Researcher: This site on a tetratricopeptide repeat protein mixes exposed hydrophobic side chains with charged ones, so a binder must cover the former without stranding the latter. Our binder is a 68-residue helical miniprotein.

The target sequence is MAAKPLPPEIAEAFQAHTLRARTAWKAGDIAAAEADYLAAWALLPEPKLAYDRAQSMTGGLVKFFRDTHQPAKARPWLERMREAYGPADGTGHVEFMAATVDHEAGDLDAAYRGFHAQYQRFKKRPFEGEDPKYLAFYLKRASGG

The starting binder is MESFAERLRKAIEKHKDEIEPEDYKNMLKYVKEYGDGDPEAIFFLKRFADQYFFEDIIELIREIEESR

Folding the sequences together gives this model.
């Protein structure tokens, strides 16, 4: 079933929460950012995965928890992200994100395996626009063994 | 008559002040690649839409994905 847009009134409230979350994150208020992201998630009607915002929200929360140094909190959202993207994920985006979470959690063997699979398919392309440490880690490991 | 690539570029430019400079540069690069005929570029643009939650960009990517 194709993902569907939110009803307009829910979409307005959702956008208000995600804007507040981004503002709080930029100000360094991680707890407030988390609360507003979760409030946006709570606005999604059931079943949440029927909506296009579920896919975006799961990916955004993985990135949020990863980039605020909370990889353990990112992992449940990564599992939701896998479910939201489903088998139709042709880019390997979920797998790339999983490798970055593994890296931040210190699971470097798993991170390397994930990045290697992405590099075999797409070369540097998935790494473009990401923190340069991920490509550097991969290339160092790939070249030195 | 406006192409998806033109609509994406305008939406990204509207949000410029909310986007980290390196992300902005990469988003515009992927839009250009998409407009030049690389449909895979939309997949890489989508990860930024996930990060920033720009509603107009998310909906536009959905339209592109459904229009193929």

Modeller: Every structure and binding effect here is computed, not measured.

Researcher: The first mutation is F43I, in the binder's third helix. Is the variant predicted to bind less well than the starting design?

Modeller: No, far better, and it becomes the current lead. Both side chains rest against target T91, while binder F53 gains contact with target F14. The smaller isoleucine may let the binder seat more comfortably.

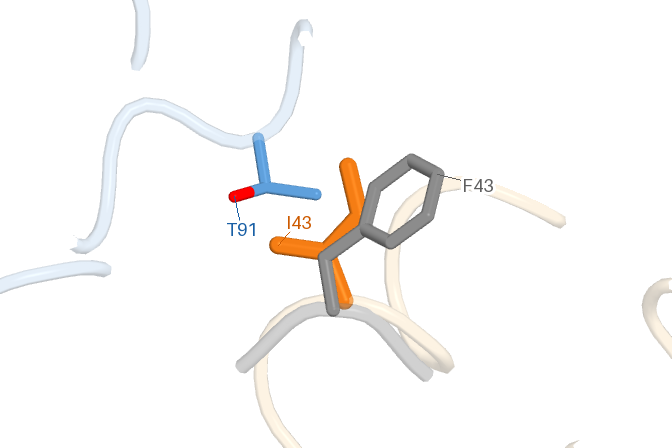
F43I beside target T91, with the old side chain gray, the new one orange and target residues blue. Dashes in these pictures mark polar contacts in a single prediction; only those that persist from model to model count as bonds in the text.

Researcher: If we swap in Y52A, does the modelled grip change?

Modeller: Yes, it weakens greatly. This position, in the third helix, keeps its backbone hydrogen bond to target R22, but binder E18 loses its salt bridge to R22, and binder Y30 its hydrogen bonds to target R125 and E128. The tyrosine may help position the binder.

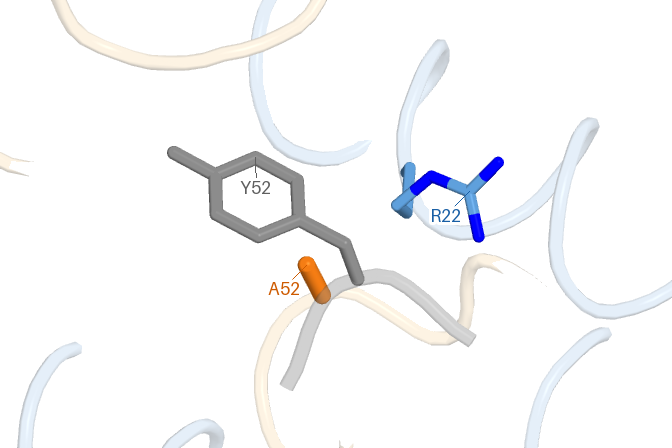
Y52A beside target R22.

Researcher: How would you describe the impact of D23S, in the second helix?

Modeller: Strongly negative, by prediction. The aspartate only grazes target G129, and serine makes no lasting contact. The same binder E18 and Y30 interactions disappear, but the local contacts don't explain why.

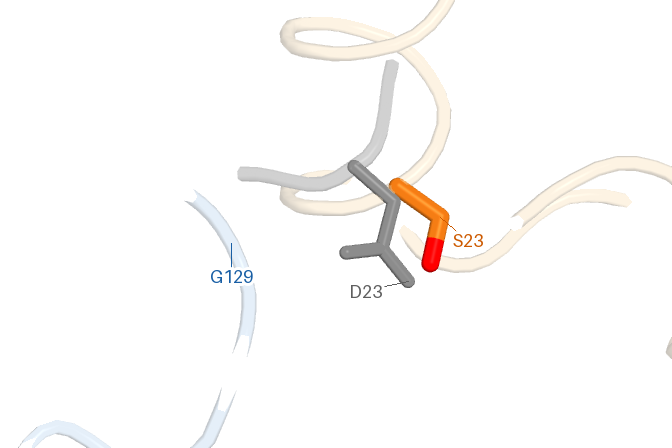
D23S near target G129.

Researcher: Compare F53R with the current lead: which should bind more tightly?

Modeller: The lead, by a wide predicted margin. From a binder loop, F53 nestles among target F14, T18, Y37, S56 and M57. With arginine, no reliable bound arrangement emerges, plausibly because this largely hydrophobic pocket suits a charge poorly.

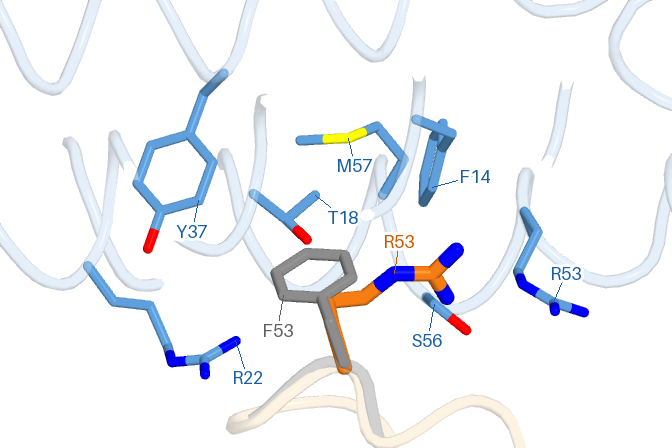
F53R laid onto the earlier pose, among target F14, T18, R22, Y37, R53, S56 and M57.

Researcher: Does A11V with Y52I bind less well than the lead?

Modeller: Yes, far less well in the prediction. Binder position 11, in the first helix, stays off the target. Isoleucine keeps the backbone bond to target R22, but binder R47 loses its packing against target P126. The damage resembles that of Y52A, though A11V may contribute.

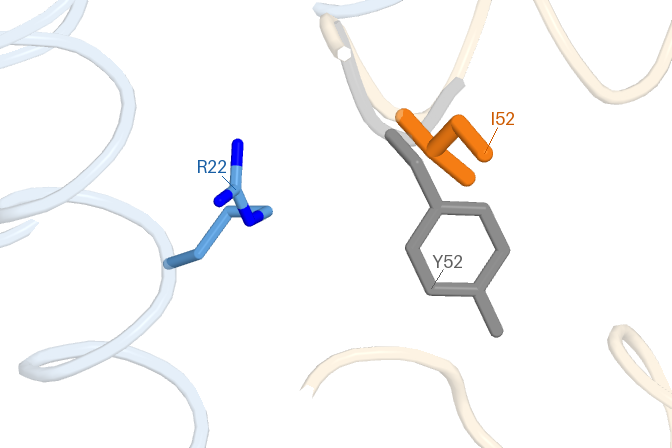
Y52I beside target R22.

Researcher: Does R62V, in the fourth helix, change the hold?

Modeller: Yes, the predicted hold is much weaker. The arginine lies against target P5 and forms a salt bridge with target D52. Valine, short and uncharged, merely brushes D52, so reach and charge both seem useful here.

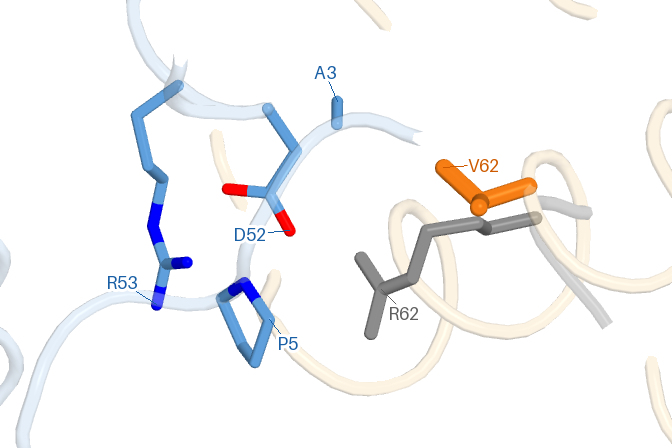
R62V with target A3, P5, D52 and R53.

Researcher: What is the impact of F53A?

Modeller: It is predicted to be strongly negative. Alanine keeps none of the ring's contacts with the pocket around target F14, Y37 and M57. Alongside F53R, this suggests that the pocket needs hydrophobic bulk.

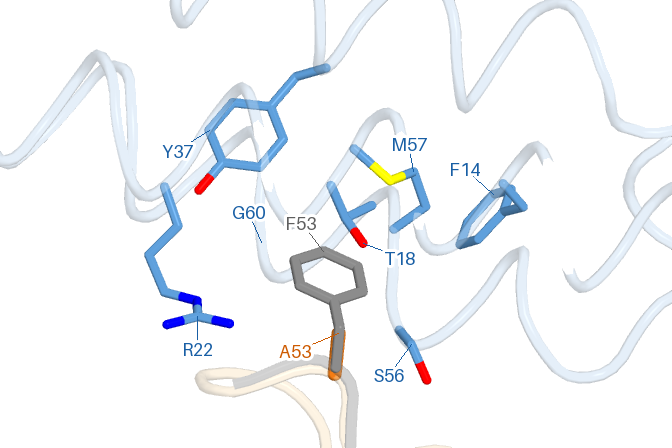
F53A among target F14, T18, R22, Y37, S56, M57 and G60.

Researcher: Which binds more tightly, the lead or I43T with Y52F?

Modeller: The prediction heavily favors the lead. Threonine still meets target T91, and phenylalanine keeps the backbone bond to target R22 while leaning on that residue. However, binder E40 loses its salt bridge to target R125. A more polar position 43 or the missing hydroxyl at 52 could be responsible.

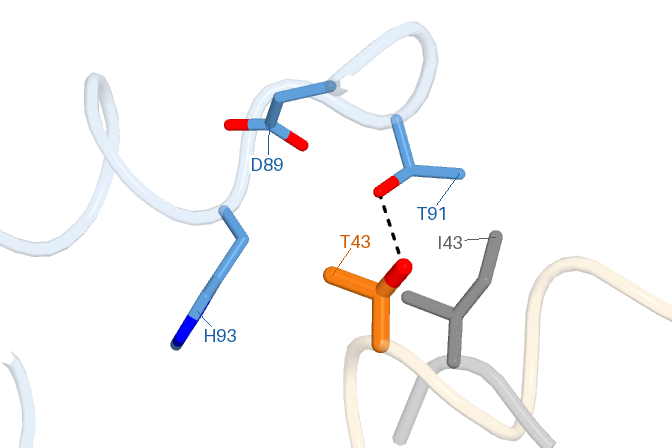
I43T with target D89, T91 and H93.

Researcher: Does E55A, in the fourth helix, bind less well?

Modeller: Yes, it is predicted to be weaker. The glutamate lies against target Q15 and R53, pairing with the arginine's charge. Alanine hardly reaches either, and the lost salt bridge is a likely cost in this design.

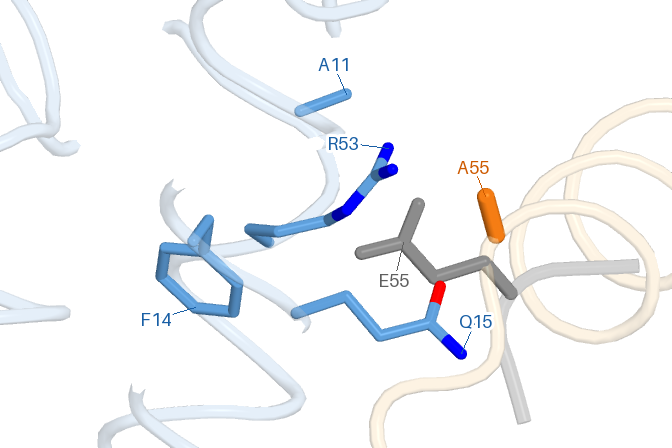
E55A with target A11, F14, Q15 and R53.

Researcher: If we swap in E40H and E66K, does the hold differ?

Modeller: Not really; predicted binding is about the same, and the lead stays. In the third helix, histidine keeps contact with target F122 but gives up the salt bridge to target R125. Binder position 66 loses a faint contact with target A2. The pose shifts, and new packing, including binder I43 against target H93, may compensate.

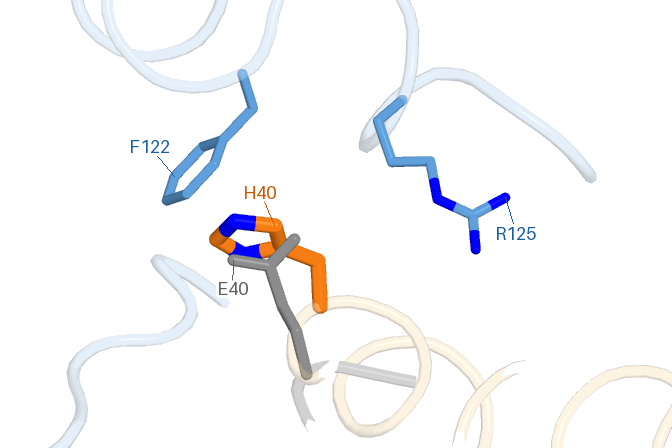
E40H with target F122 and R125.

Researcher: How would you describe the impact of F44M with F54L?

Modeller: Very negative, the prediction says. Binder F44, in the third helix, covers target F122, R125 and P126, whereas methionine misses P126. Leucine, in the loop, loses a slight contact with target R22. A flat ring may cover the F122 patch better, but these mutations aren't separated.

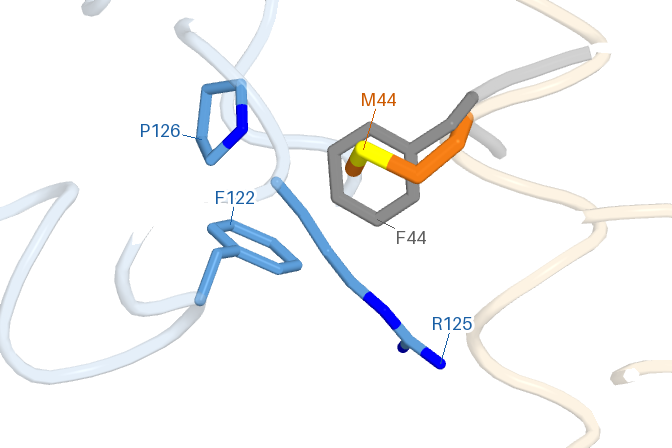
F44M with target F122, R125 and P126.

Researcher: Compare D23H plus E55D with the lead: which binds more tightly?

Modeller: The lead is expected to. Histidine skims target G129 as before. The shorter acid at 55 keeps the salt bridge to target R53 but no longer lies against it, and binder E40 leaves target F122. Either mutation could be the cause.

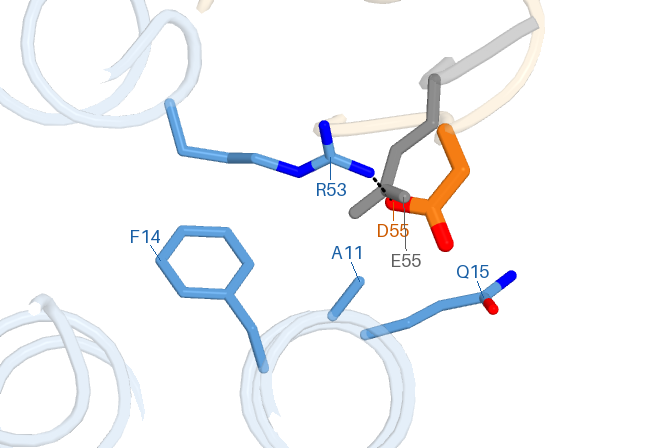
E55D with target A11, F14, Q15 and R53.

Researcher: Does E20W with K29Y bind less well?

Modeller: Yes, much less well as modelled. Binder E20, in a loop, pairs with target K26, and binder K29, in the second helix, with target E128. Tryptophan rests against K26 and tyrosine hardly meets E128, apparently a poor exchange for the salt bridges.

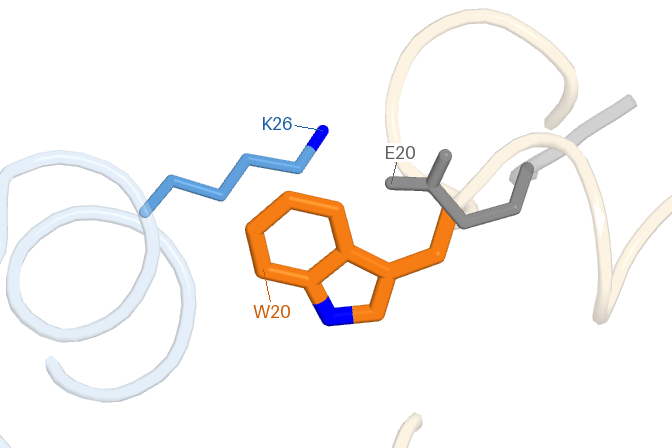
E20W beside target K26.

Researcher: Do K32E and E65K together change the hold?

Modeller: Yes, the predicted hold improves, and both carry forward into the current lead. These positions, in the second and fourth helices, make no lasting target contact before or after. Binder Y52 now leans on target R22, while binder E18 loses its salt bridge there, so that bridge seems dispensable. The contacts don't explain the gain.

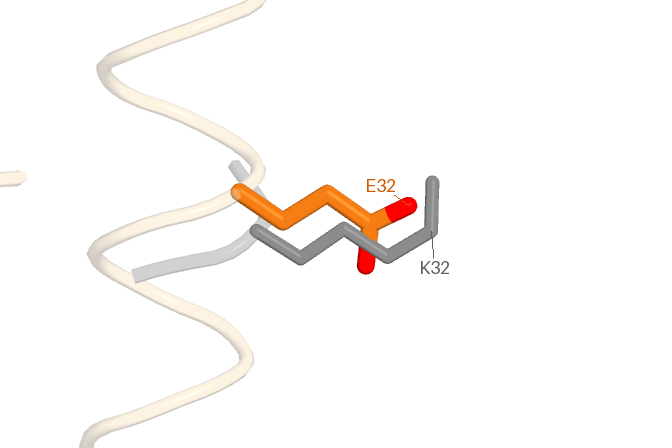
K32E, with no target residue close enough to draw.

Researcher: What is the impact of K29D with E40P?

Modeller: Negative, by prediction. Both positions disengage, losing salt bridges to target E128 and R125, and the pose shifts so that binder F44 leaves target F122. Aspartate may be repelled by E128, and proline may disturb the third helix.

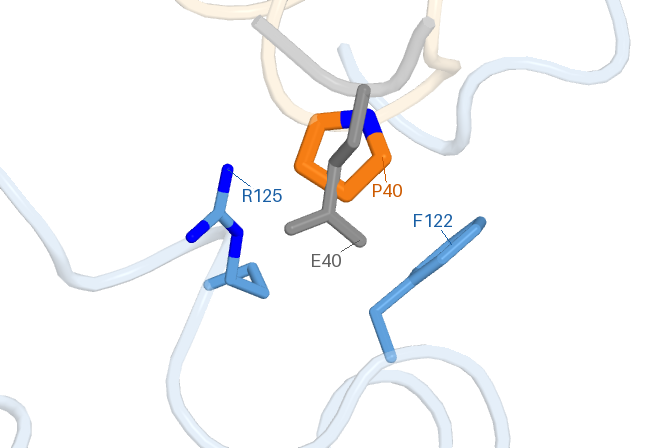
E40P with target F122 and R125, the old binder laid onto the new pose.

Researcher: Which binds more tightly, Y52K or the current lead?

Modeller: The lead, by far, in the prediction. Tyrosine lies against target R22, which lysine scarcely touches, and binder E20 loses its salt bridge to target K26. Like charges may add to the cost, but uncharged replacements also fare badly, suggesting that tyrosine itself matters.

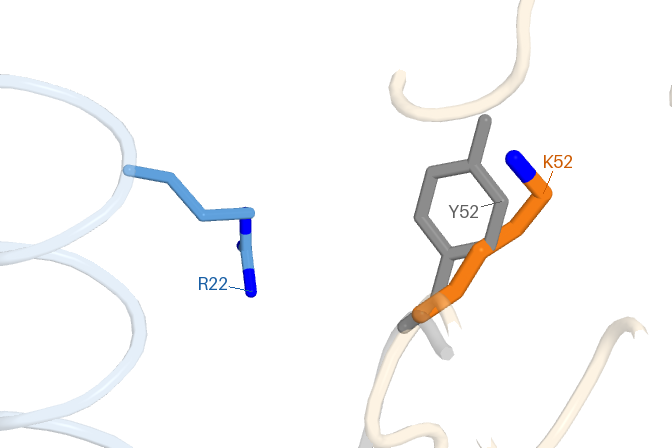
Y52K beside target R22.

Researcher: Does N26Y with E55A bind less well?

Modeller: No, it is predicted to bind better and becomes the current lead. In the second helix, tyrosine settles against target E128 and G129, which asparagine only skims. Alanine again gives up the salt bridge to target R53. Since E55A alone hurts the earlier lead, the tyrosine probably supplies the gain, although this step doesn't isolate it.

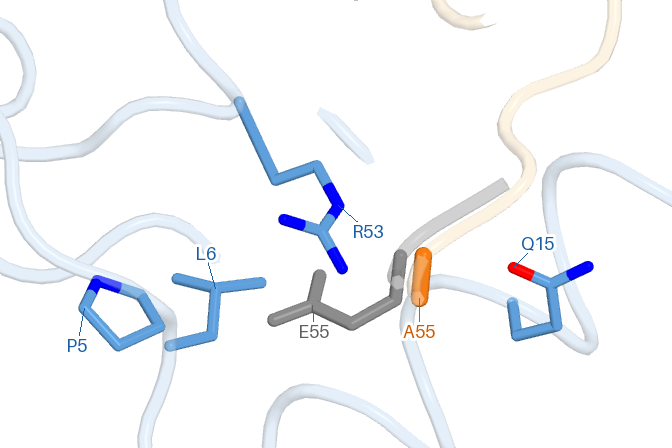
E55A with target P5, L6, Q15 and R53.

Researcher: If we swap in I43W, does the hold change?

Modeller: Yes, the modelled hold drops sharply. Tryptophan reaches beyond target T91 to D89 and G90, but extra contact needn't mean a better fit. As with the original phenylalanine, an aromatic ring seems too bulky here.

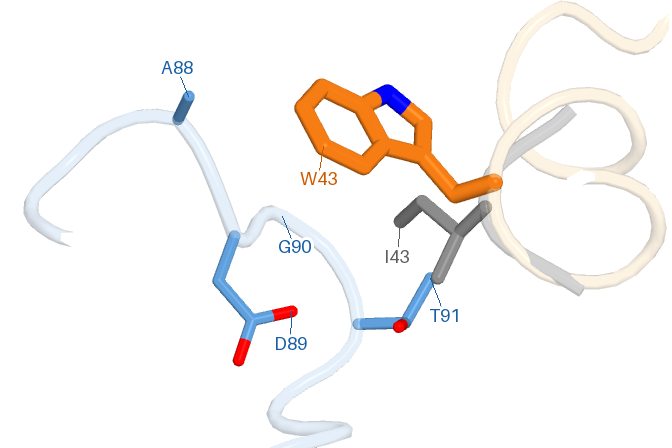
I43W with target A88, D89, G90 and T91.

Researcher: How would you describe the impact of K29Y with F48I?

Modeller: The predicted effect is negative. Tyrosine relieves a close approach of like charges with target R125 but loses the salt bridge to target E128. In the third helix, isoleucine gives up the ring's contact with target G129 and only grazes E128. Either loss could matter.

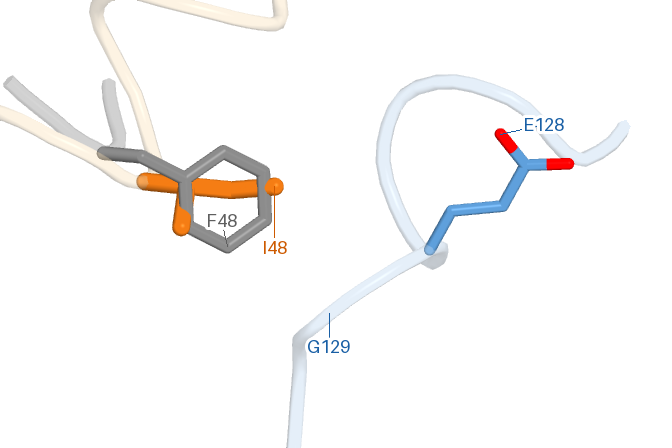
F48I with target E128 and G129.

Researcher: Which design is best overall?

Modeller: The one carrying N26Y, K32E, F43I, E55A and E65K. It is predicted to bind far better than the start, with a confidently modelled interface.

Its sequence is MESFAERLRKAIEKHKDEIEPEDYKYMLKYVEEYGDGDPEAIIFLKRFADQYFFADIIELIREIKESR

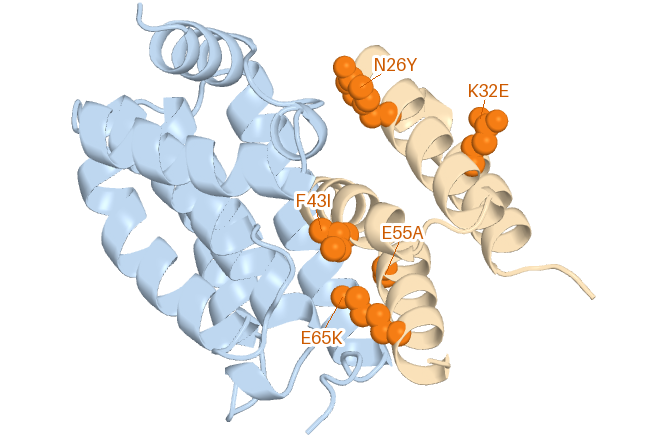
The final complex, with the target pale blue, the binder pale orange and side chains that differ from the start as orange spheres.

Researcher: What does this target want from a binder?

Modeller: The predictions favor a hydrophobic ring at binder position 53, filling the pocket around target F14, Y37 and M57, with tyrosine at 52 near target R22 and compact isoleucine at 43 against target T91. With less certainty, they favor aromatics at binder 26, 44 and 48 along the target's F122 to G129 stretch.

Among the charges, they favor arginine at binder 62 near target P5 and D52, and probably lysine at 29 for target E128 and glutamate at 20 for target K26. Binder R47 also engages target P126, E128 and E130, and binder E33, D38 and E40 surround target R125, though the acid at 40 looks replaceable.

They argue against shrinking or charging binder position 53, replacing its Y52, putting large rings at 43 or shortening 62. Even binder D23, which hardly meets the target, appears best left alone.